# Nanobody design against a Chitinophagaceae Smr/MutS family protein

The target is an Smr/MutS family protein from a Chitinophagaceae bacterium, possibly a single domain of it.

Target sequence: MGKIKIDLHDIYNNSRAIESVLQQAFNDAIAKKIKEIEIIPGKGSGQLKKKVQRFLQRPDIKKQYHRIENDAKNFGRLFVYFKF

Starting nanobody, numbered sequentially along the chain: QVQLQESGGGLVQAGGSLRLSCAASGSTFSISDMGWYRQAPGKQRELVAHSTSDGSTKYADSVKGRFTISRDNAKNTVYLQMNSLKPEDTAVYYCNAEIRPSKNMIYDYWGQGTQVTVSS

The two are predicted to dock like this:
């Protein structure tokens, strides 16, 4: 069982870095057939969550994953699930 | 894709010993940080022992001096030697491998677990 974990806490205010990390994680998940990405936002999660959600709603990204799950108890953690 | 297979669990009397093995496939063993975690019924999964790829080790306070993590890169296997076992060590033990391709990204792999039961 494999998972990619992304920790964005030290780049939360850098939209280009966030997009680059997210894109790499998606590319890796598809290439390696990894079914789950966990996104850990750290501090500043409100602005960071908006940036992540904007990425996830891109049409080219949205077609790649199966579903998204929010961790309502730990605000800010997002789980992206794939079907291969 | 990396797969991890644990073995060596079972039923043992308090004071006894067990050696757990975790065989890795997928050619990433030598560059992985490896760990053993355990989960008892109704409790959260907790770290037991951790070995970085460069050889540093770390142990939970509850197992220090009793458990030893070791690696055999030739066999792509990590071990957990468990001595002086106590009933509170009863749990499912999971092997974990972590690879950091970058500062912000971790590949995280888990085995299916092996049951360890320590009777008094």
């Amino acid at each position: 069982m494999g998972k990619i974990k992304i920790d964005l806490h030290d780049i939360y205010n850098n939209s280009r870095a966030i997009e680059s990390v997210l894109q790499q994680a998606f590319n890796d998940a598809i290439a390696k057939k990894i079914k789950e990405i966990e996104i850990i936002p750290g501090k500043g999660s409100g602005q960071l969550k908006k940036k992540v959600q904007r990425f996830l709603q891109r049409p080219d990204i949205k077609k790649q994953y199966h579903r998204i799950e929010n961790d309502a108890k730990n605000f800010g953690r997002l789980f992206v699930y794939f079907k291969f | 894709q990396v797969q991890l297979q644990e073995s060596g669990g079972g039923l043992v009397q308090a004071g006894g010993s067990l050696r757990l093995s975790c065989a890795a496939s997928g050619s990433t063993f030598s560059i992985s940080d490896m760990g053993w975690y355990r989960q008892a019924p109704g409790k959260q999964r907790e770290l037991v022992a951790h070995s970085t790829s460069d050889g540093s080790t770390k142990y939970a306070d509850s197992v220090k001096g009793r458990f030893t993590i070791s690696r055999d890169n030739a066999k792509n296997t990590v071990y957990l030697q468990m001595n002086s076992l106590k009933p509170e060590d009863t749990a499912v033990y999971y092997c974990n491998a972590e690879i950091r391709p970058s500062k912000n990204m971790i590949y995280d792999y888990w085995g299916q677990g092996t049951q360890v039961t320590v009777s008094s």

All structures and binding effects described here come from computation rather than measurement.

## The helix face and the strand pairing

The first design changes the binder's D to G at position 54 in CDR2, and M to I at 105 and Y to W at 107 in CDR3. D54 has no stable target contact, M105 lies against target I4, Q24 and A25, and Y107 touches target I4, D28 and K32, hydrogen bonding to D28. Computed binding goes up, and this design becomes the parent. I105 trades target I4 for V21, W107 keeps the tyrosine's contacts, and G54 stays uninvolved. A branched side chain and a broader ring may fit the helix better, but their contributions cannot be separated.

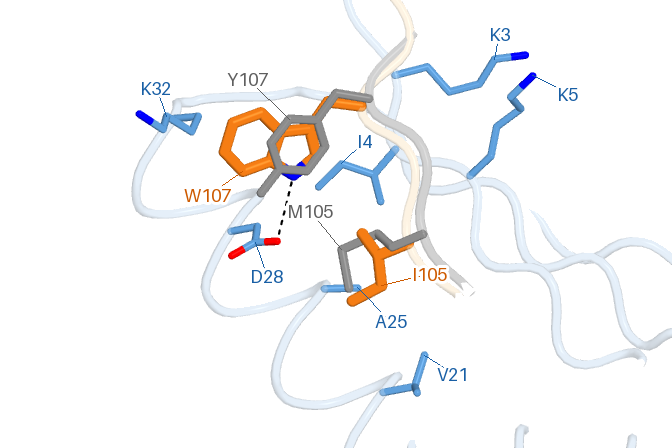
M to I at 105 and Y to W at 107 near target I4, V21, A25, D28 and K32, with old side chains gray, new ones orange and target residues blue. Dashes in these pictures mark polar contacts in a single prediction; only those that persist from model to model count as bonds in the text.

Next come T to S at position 52, a CDR2 site without lasting contacts, and W to F at 107, whose indole hydrogen bonds to target D28. Computed binding is essentially unchanged, and the parent stays. F107 loses that bond but still meets target I4, D28 and K32, suggesting that aromatic packing matters more here.

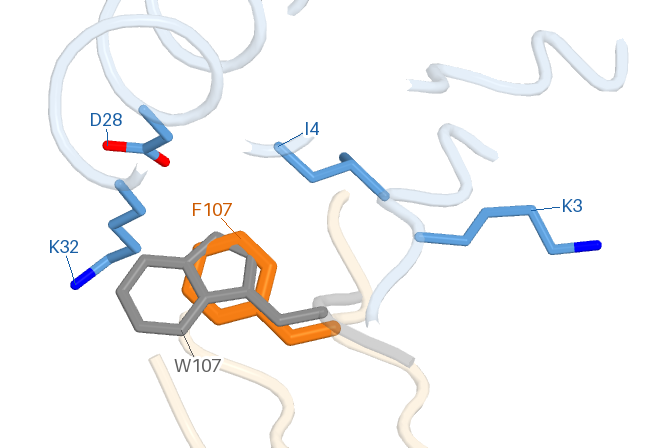
W to F at 107, with target I4, D28 and K32.

Within CDR3, K to R at position 103 joins I to V at 106 and D to L at 108. K103 forms a salt bridge with target D10, while I106 and D108 rest against target K5, which D108 also bridges. The design is level with the parent by the score and is not kept. R103 retains its bridge and the backbone bonds to the target strand survive, but K5 loses its packing with position 106 and its bridges to binder D108 and E98. L108 lies along target K3 and K5, where nonpolar contact may compensate.

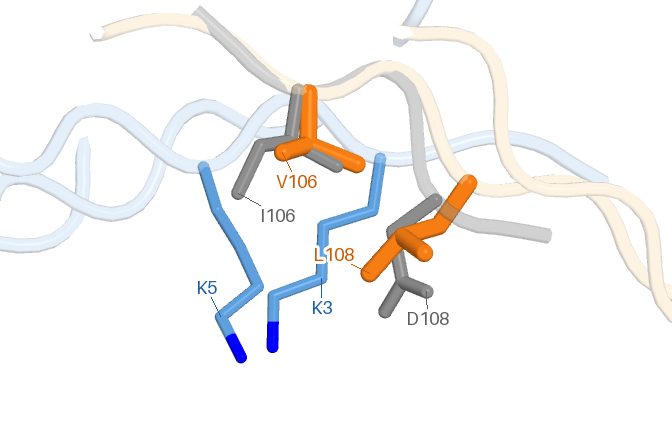
D to L at 108 and I to V at 106, beside target K3 and K5.

## The edges of the interface

The mutations T to E at position 28 in CDR1 and S to I at 102 in CDR3 replace residues with no persistent target contact. The pair is expected to enhance affinity and is carried forward. Binder E28 forms a salt bridge with target K32, and I102 leans on target Q24. Either the charge pairing or the added packing could account for the gain.

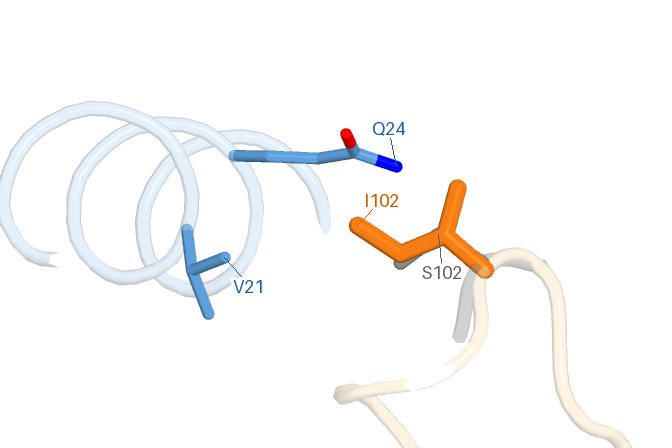
S to I at 102, with target V21 and Q24.

A single mutation, Y to I at position 109, replaces a ring that rests on target G2. It is predicted to stabilize the complex and gives the new parent. I109 only grazes target M1, G2 and I34, while binder W107 now reaches I34. Target K5 loses its bridge to binder E98 and its packing with I106. The smaller residue may let W107 settle more closely against the target.

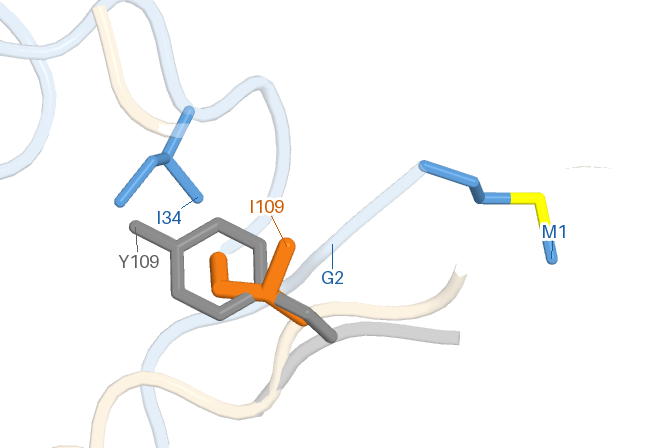
Y to I at 109, with target M1, G2 and I34.

## The strand lysines

Changing D to Q at position 108 neutralizes a residue that bridges to target K5 and bonds to the backbone of K3. This design is inferior by the score, so D108 stays. Q108 keeps the backbone bond and K5 packing, but the salt bridge disappears and binder W107 leaves target I34. Glutamine probably gives up the charge without the nonpolar compensation that leucine may offer.

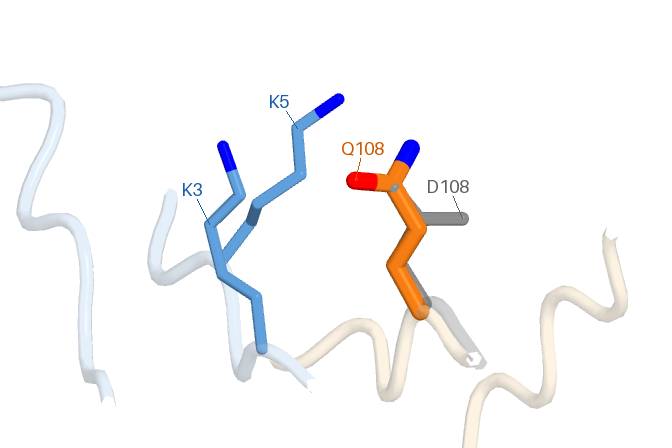
D to Q at 108, beside target K3 and K5.

The same partner of target K5 is replaced by D to H at position 108. Computed binding goes down sharply, and the parent stands. H108 touches target K3 and K5 without a salt bridge, while binder E28 loses target K32 and W107 loses I34. Beyond removing the charge, the rigid polar ring may shift the whole binder.

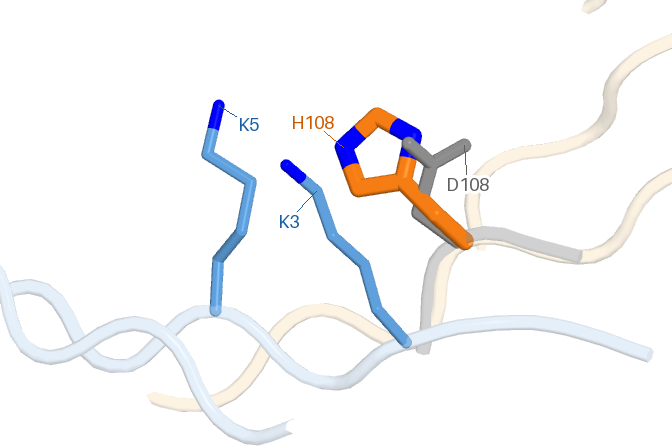
D to H at 108, beside target K3 and K5.

## The CDR3 tip and its flanks

The next design combines P to K at position 101 with I to W at 105. P101 brushes target Q24 and D28, and I105 sits against V21, Q24 and A25. The combination is predicted to destabilize the complex greatly and is dropped. No reliable bound structure emerges, so the cause is uncertain. Tryptophan may be too large beside the helix, or the loop may need proline's rigidity.

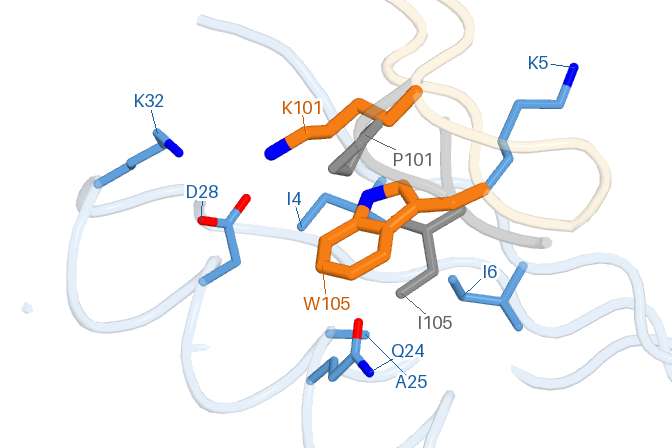
I to W at 105 and P to K at 101, near target I4, Q24, A25 and D28.

Another pairs N to D at position 104 with I to V at 105. N104 hydrogen bonds to target D7 and D10 and touches V21, beside the helix patch that I105 covers. The result is computed to be unfavorable, leaving the parent in place. D104 keeps the backbone pairing with D7 but brings negative charge close to D10, and V105 makes only glancing contacts. Repulsion and looser packing are both plausible costs.

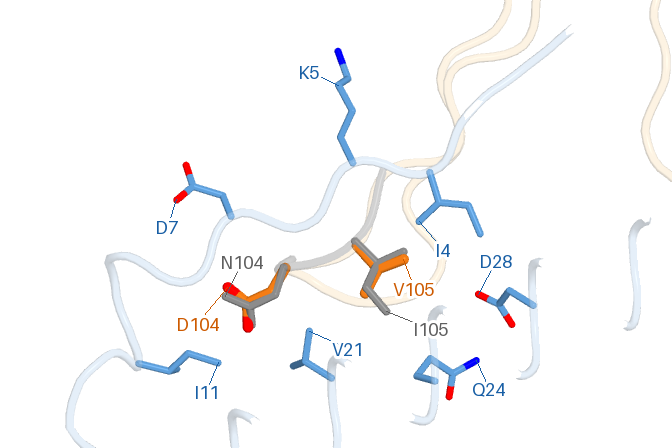
N to D at 104 and I to V at 105, near target D7, V21 and Q24.

N to Y at position 104 then accompanies W to F at 107 and I to L at 109. In the parent, N104 bonds to target D7 and D10, W107 bonds to D28, and both W107 and I109 reach I34. The design is far inferior by the score and is set aside. Y104 gains target I11 but retains only its backbone-to-backbone hydrogen bond. The D28 bond, the I34 contacts and binder E28's salt bridge also vanish. Since F107 is tolerated in an earlier parent, the other mutations or their combination seem likelier causes.

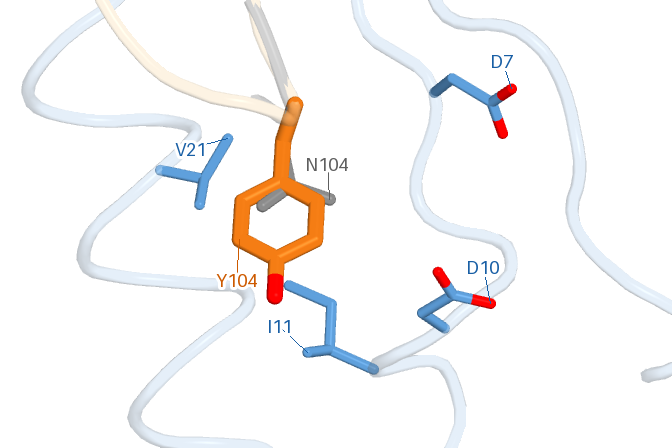
N to Y at 104, with target D7, D10, I11 and V21.

The following design makes E to R at position 28, I to F at 105 and D to N at 108. The old residues engage target K32, the helix around A25, and K5, respectively. These mutations are expected to reduce affinity severely and are not adopted. The binder cannot be placed with confidence. Removing acids that face lysines, adding a positive charge and crowding the helix could each contribute.

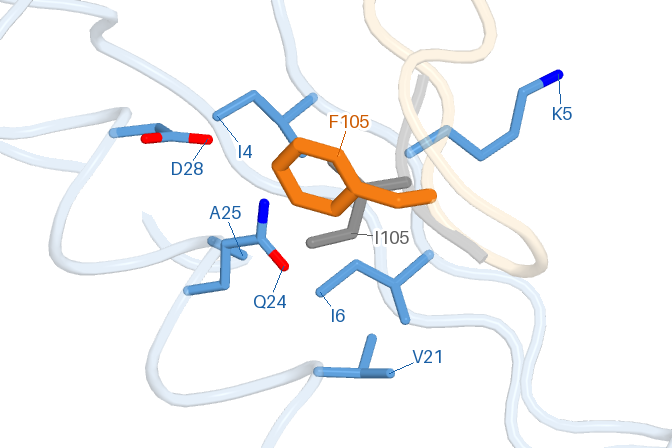
I to F at 105, near target I4, V21, Q24 and A25.

On its own, N to Q at position 104 lengthens the amide that bonds to target D7 and D10. Computed binding holds about steady, and N104 is retained. Q104 keeps the backbone pairing with D7 and the V21 contact, loses the other hydrogen bonds, and adds target I11. Those bonds appear dispensable, or the new packing offsets their loss.

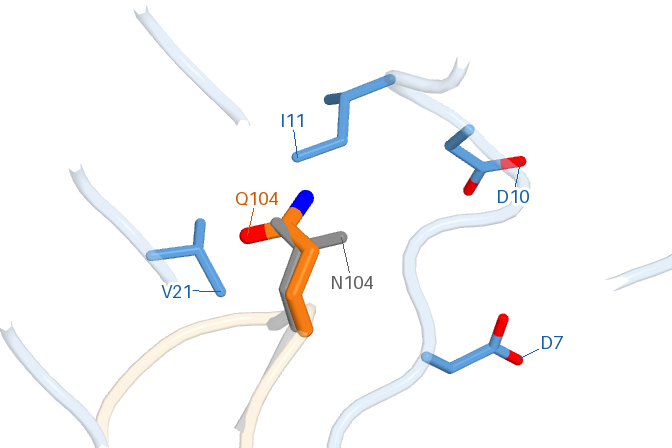
N to Q at 104, with target D7, D10, I11 and V21.

## CDR3 along the strand and helix

P to E at position 101 comes with D to H at 108, replacing a light contact with target Q24 and D28 and the bridge to K5. The pair is computed to be strongly unfavorable and is discarded. E101 finds no stable partner, and H108 touches K5 without bridging. Binder E98 regains K5, but E28's bridge, W107's bond to target D28 and framework W110's backbone bond to target M1 are lost. H108 alone carries a large predicted penalty, so E101's share is unclear.

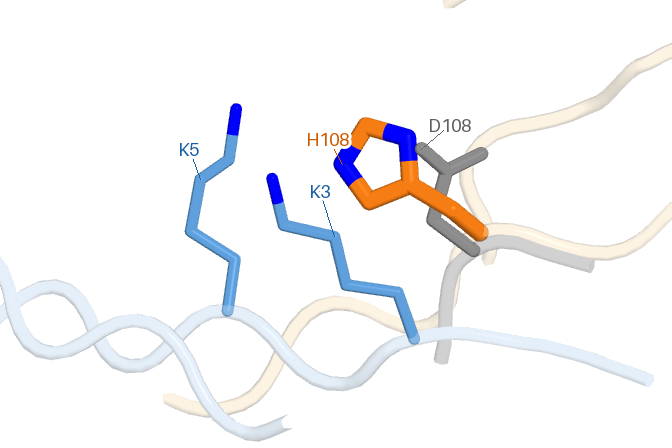
D to H at 108, with target K3 and K5.

Another design makes N to M at position 104, I to L at 105 and I to V at 109. The originals bond to target D7 and D10, cover the helix, and skim M1, G2 and I34, respectively. Computed binding goes down steeply, so the parent remains. M104 loses asparagine's side-chain hydrogen bonds and V109 misses I34, yet L105 keeps the helix contacts and adds target I6. These contacts do not explain so large a drop.

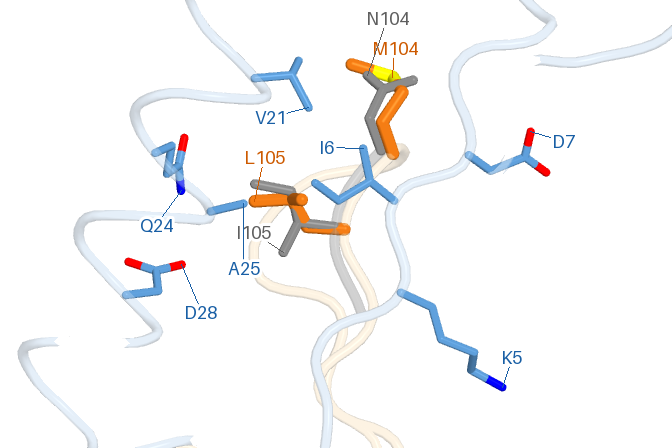
I to L at 105 and N to M at 104, near target I6, D7, V21 and Q24.

P to V at position 101, I to F at 102 and D to N at 108 alter the residues beside target Q24 and the acid facing K5. The design is predicted to destabilize the complex markedly and is not kept. F102 still meets Q24, V101 has no lasting contact, and N108 retains only its backbone bond to target K3. Binder E28, W107 and W110 again lose their polar links, hinting that replacing P101 and D108 together disturbs how the binder sits.

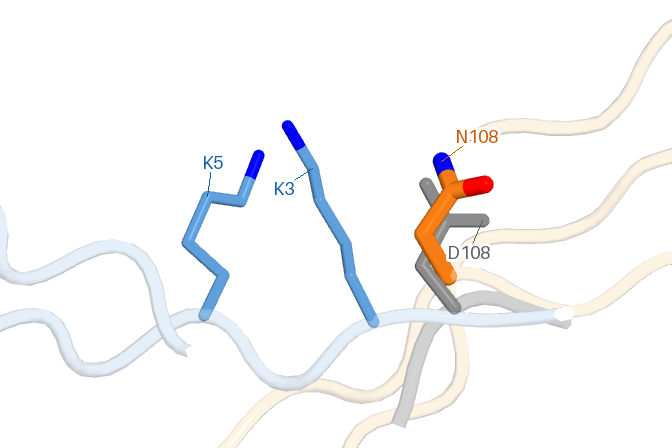
D to N at 108, beside target K3 and K5.

N to Y at position 104 is combined with I to W at 106 and W to Y at 107. N104 and I106 pair with the backbone of target D7 and K5, while W107 lies against I4, D28, K32 and I34. This design is far inferior to the parent by the score and yields no trustworthy bound arrangement. Y107 is accommodated in the starting complex, so bulky rings at 104 and 106 are the more likely obstacle.

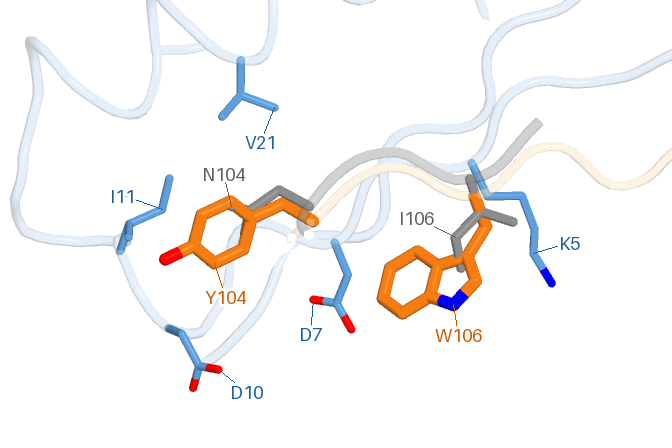
N to Y at 104 and I to W at 106, near target K5, D7, D10 and V21.

## The whole interface

The best design is the parent established by Y to I at position 109, which also carries E28, G54, I102, I105 and W107. It is far superior to the start by the score, and its interface is predicted with confidence.

Final sequence: QVQLQESGGGLVQAGGSLRLSCAASGSEFSISDMGWYRQAPGKQRELVAHSTSGGSTKYADSVKGRFTISRDNAKNTVYLQMNSLKPEDTAVYYCNAEIRPIKNIIWDIWGQGTQVTVSS

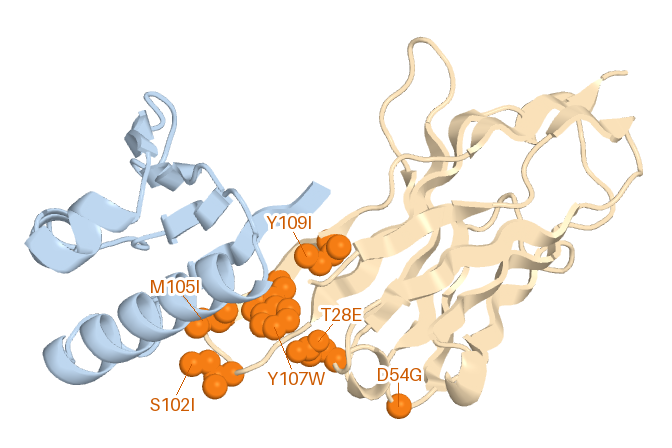
The final complex, with the target pale blue, the binder pale orange and side chains that differ from the start as orange spheres.

The predictions favor a binder that runs along the target strand, with the backbone at positions 104, 106, 108 and 110 bonded to target D7, K5, K3 and M1. Against the helix, they favor isoleucine at 105 and an aromatic ring at 107, with isoleucine preferred to tyrosine at nearby 109. Binder I102 adds contact with target Q24, and framework V2 with K32. Complementary charges surround this core: binder E28 faces target K32, K103 faces D10, and D108 faces K5. Position 104 suits a neutral amide, either N or Q.

The predictions argue most directly against glutamine or histidine at 108. Aromatics at 104 to 106, an acid at 104, other substitutions at 105 and replacement of P101 also look best avoided, though that evidence comes only from combined mutations.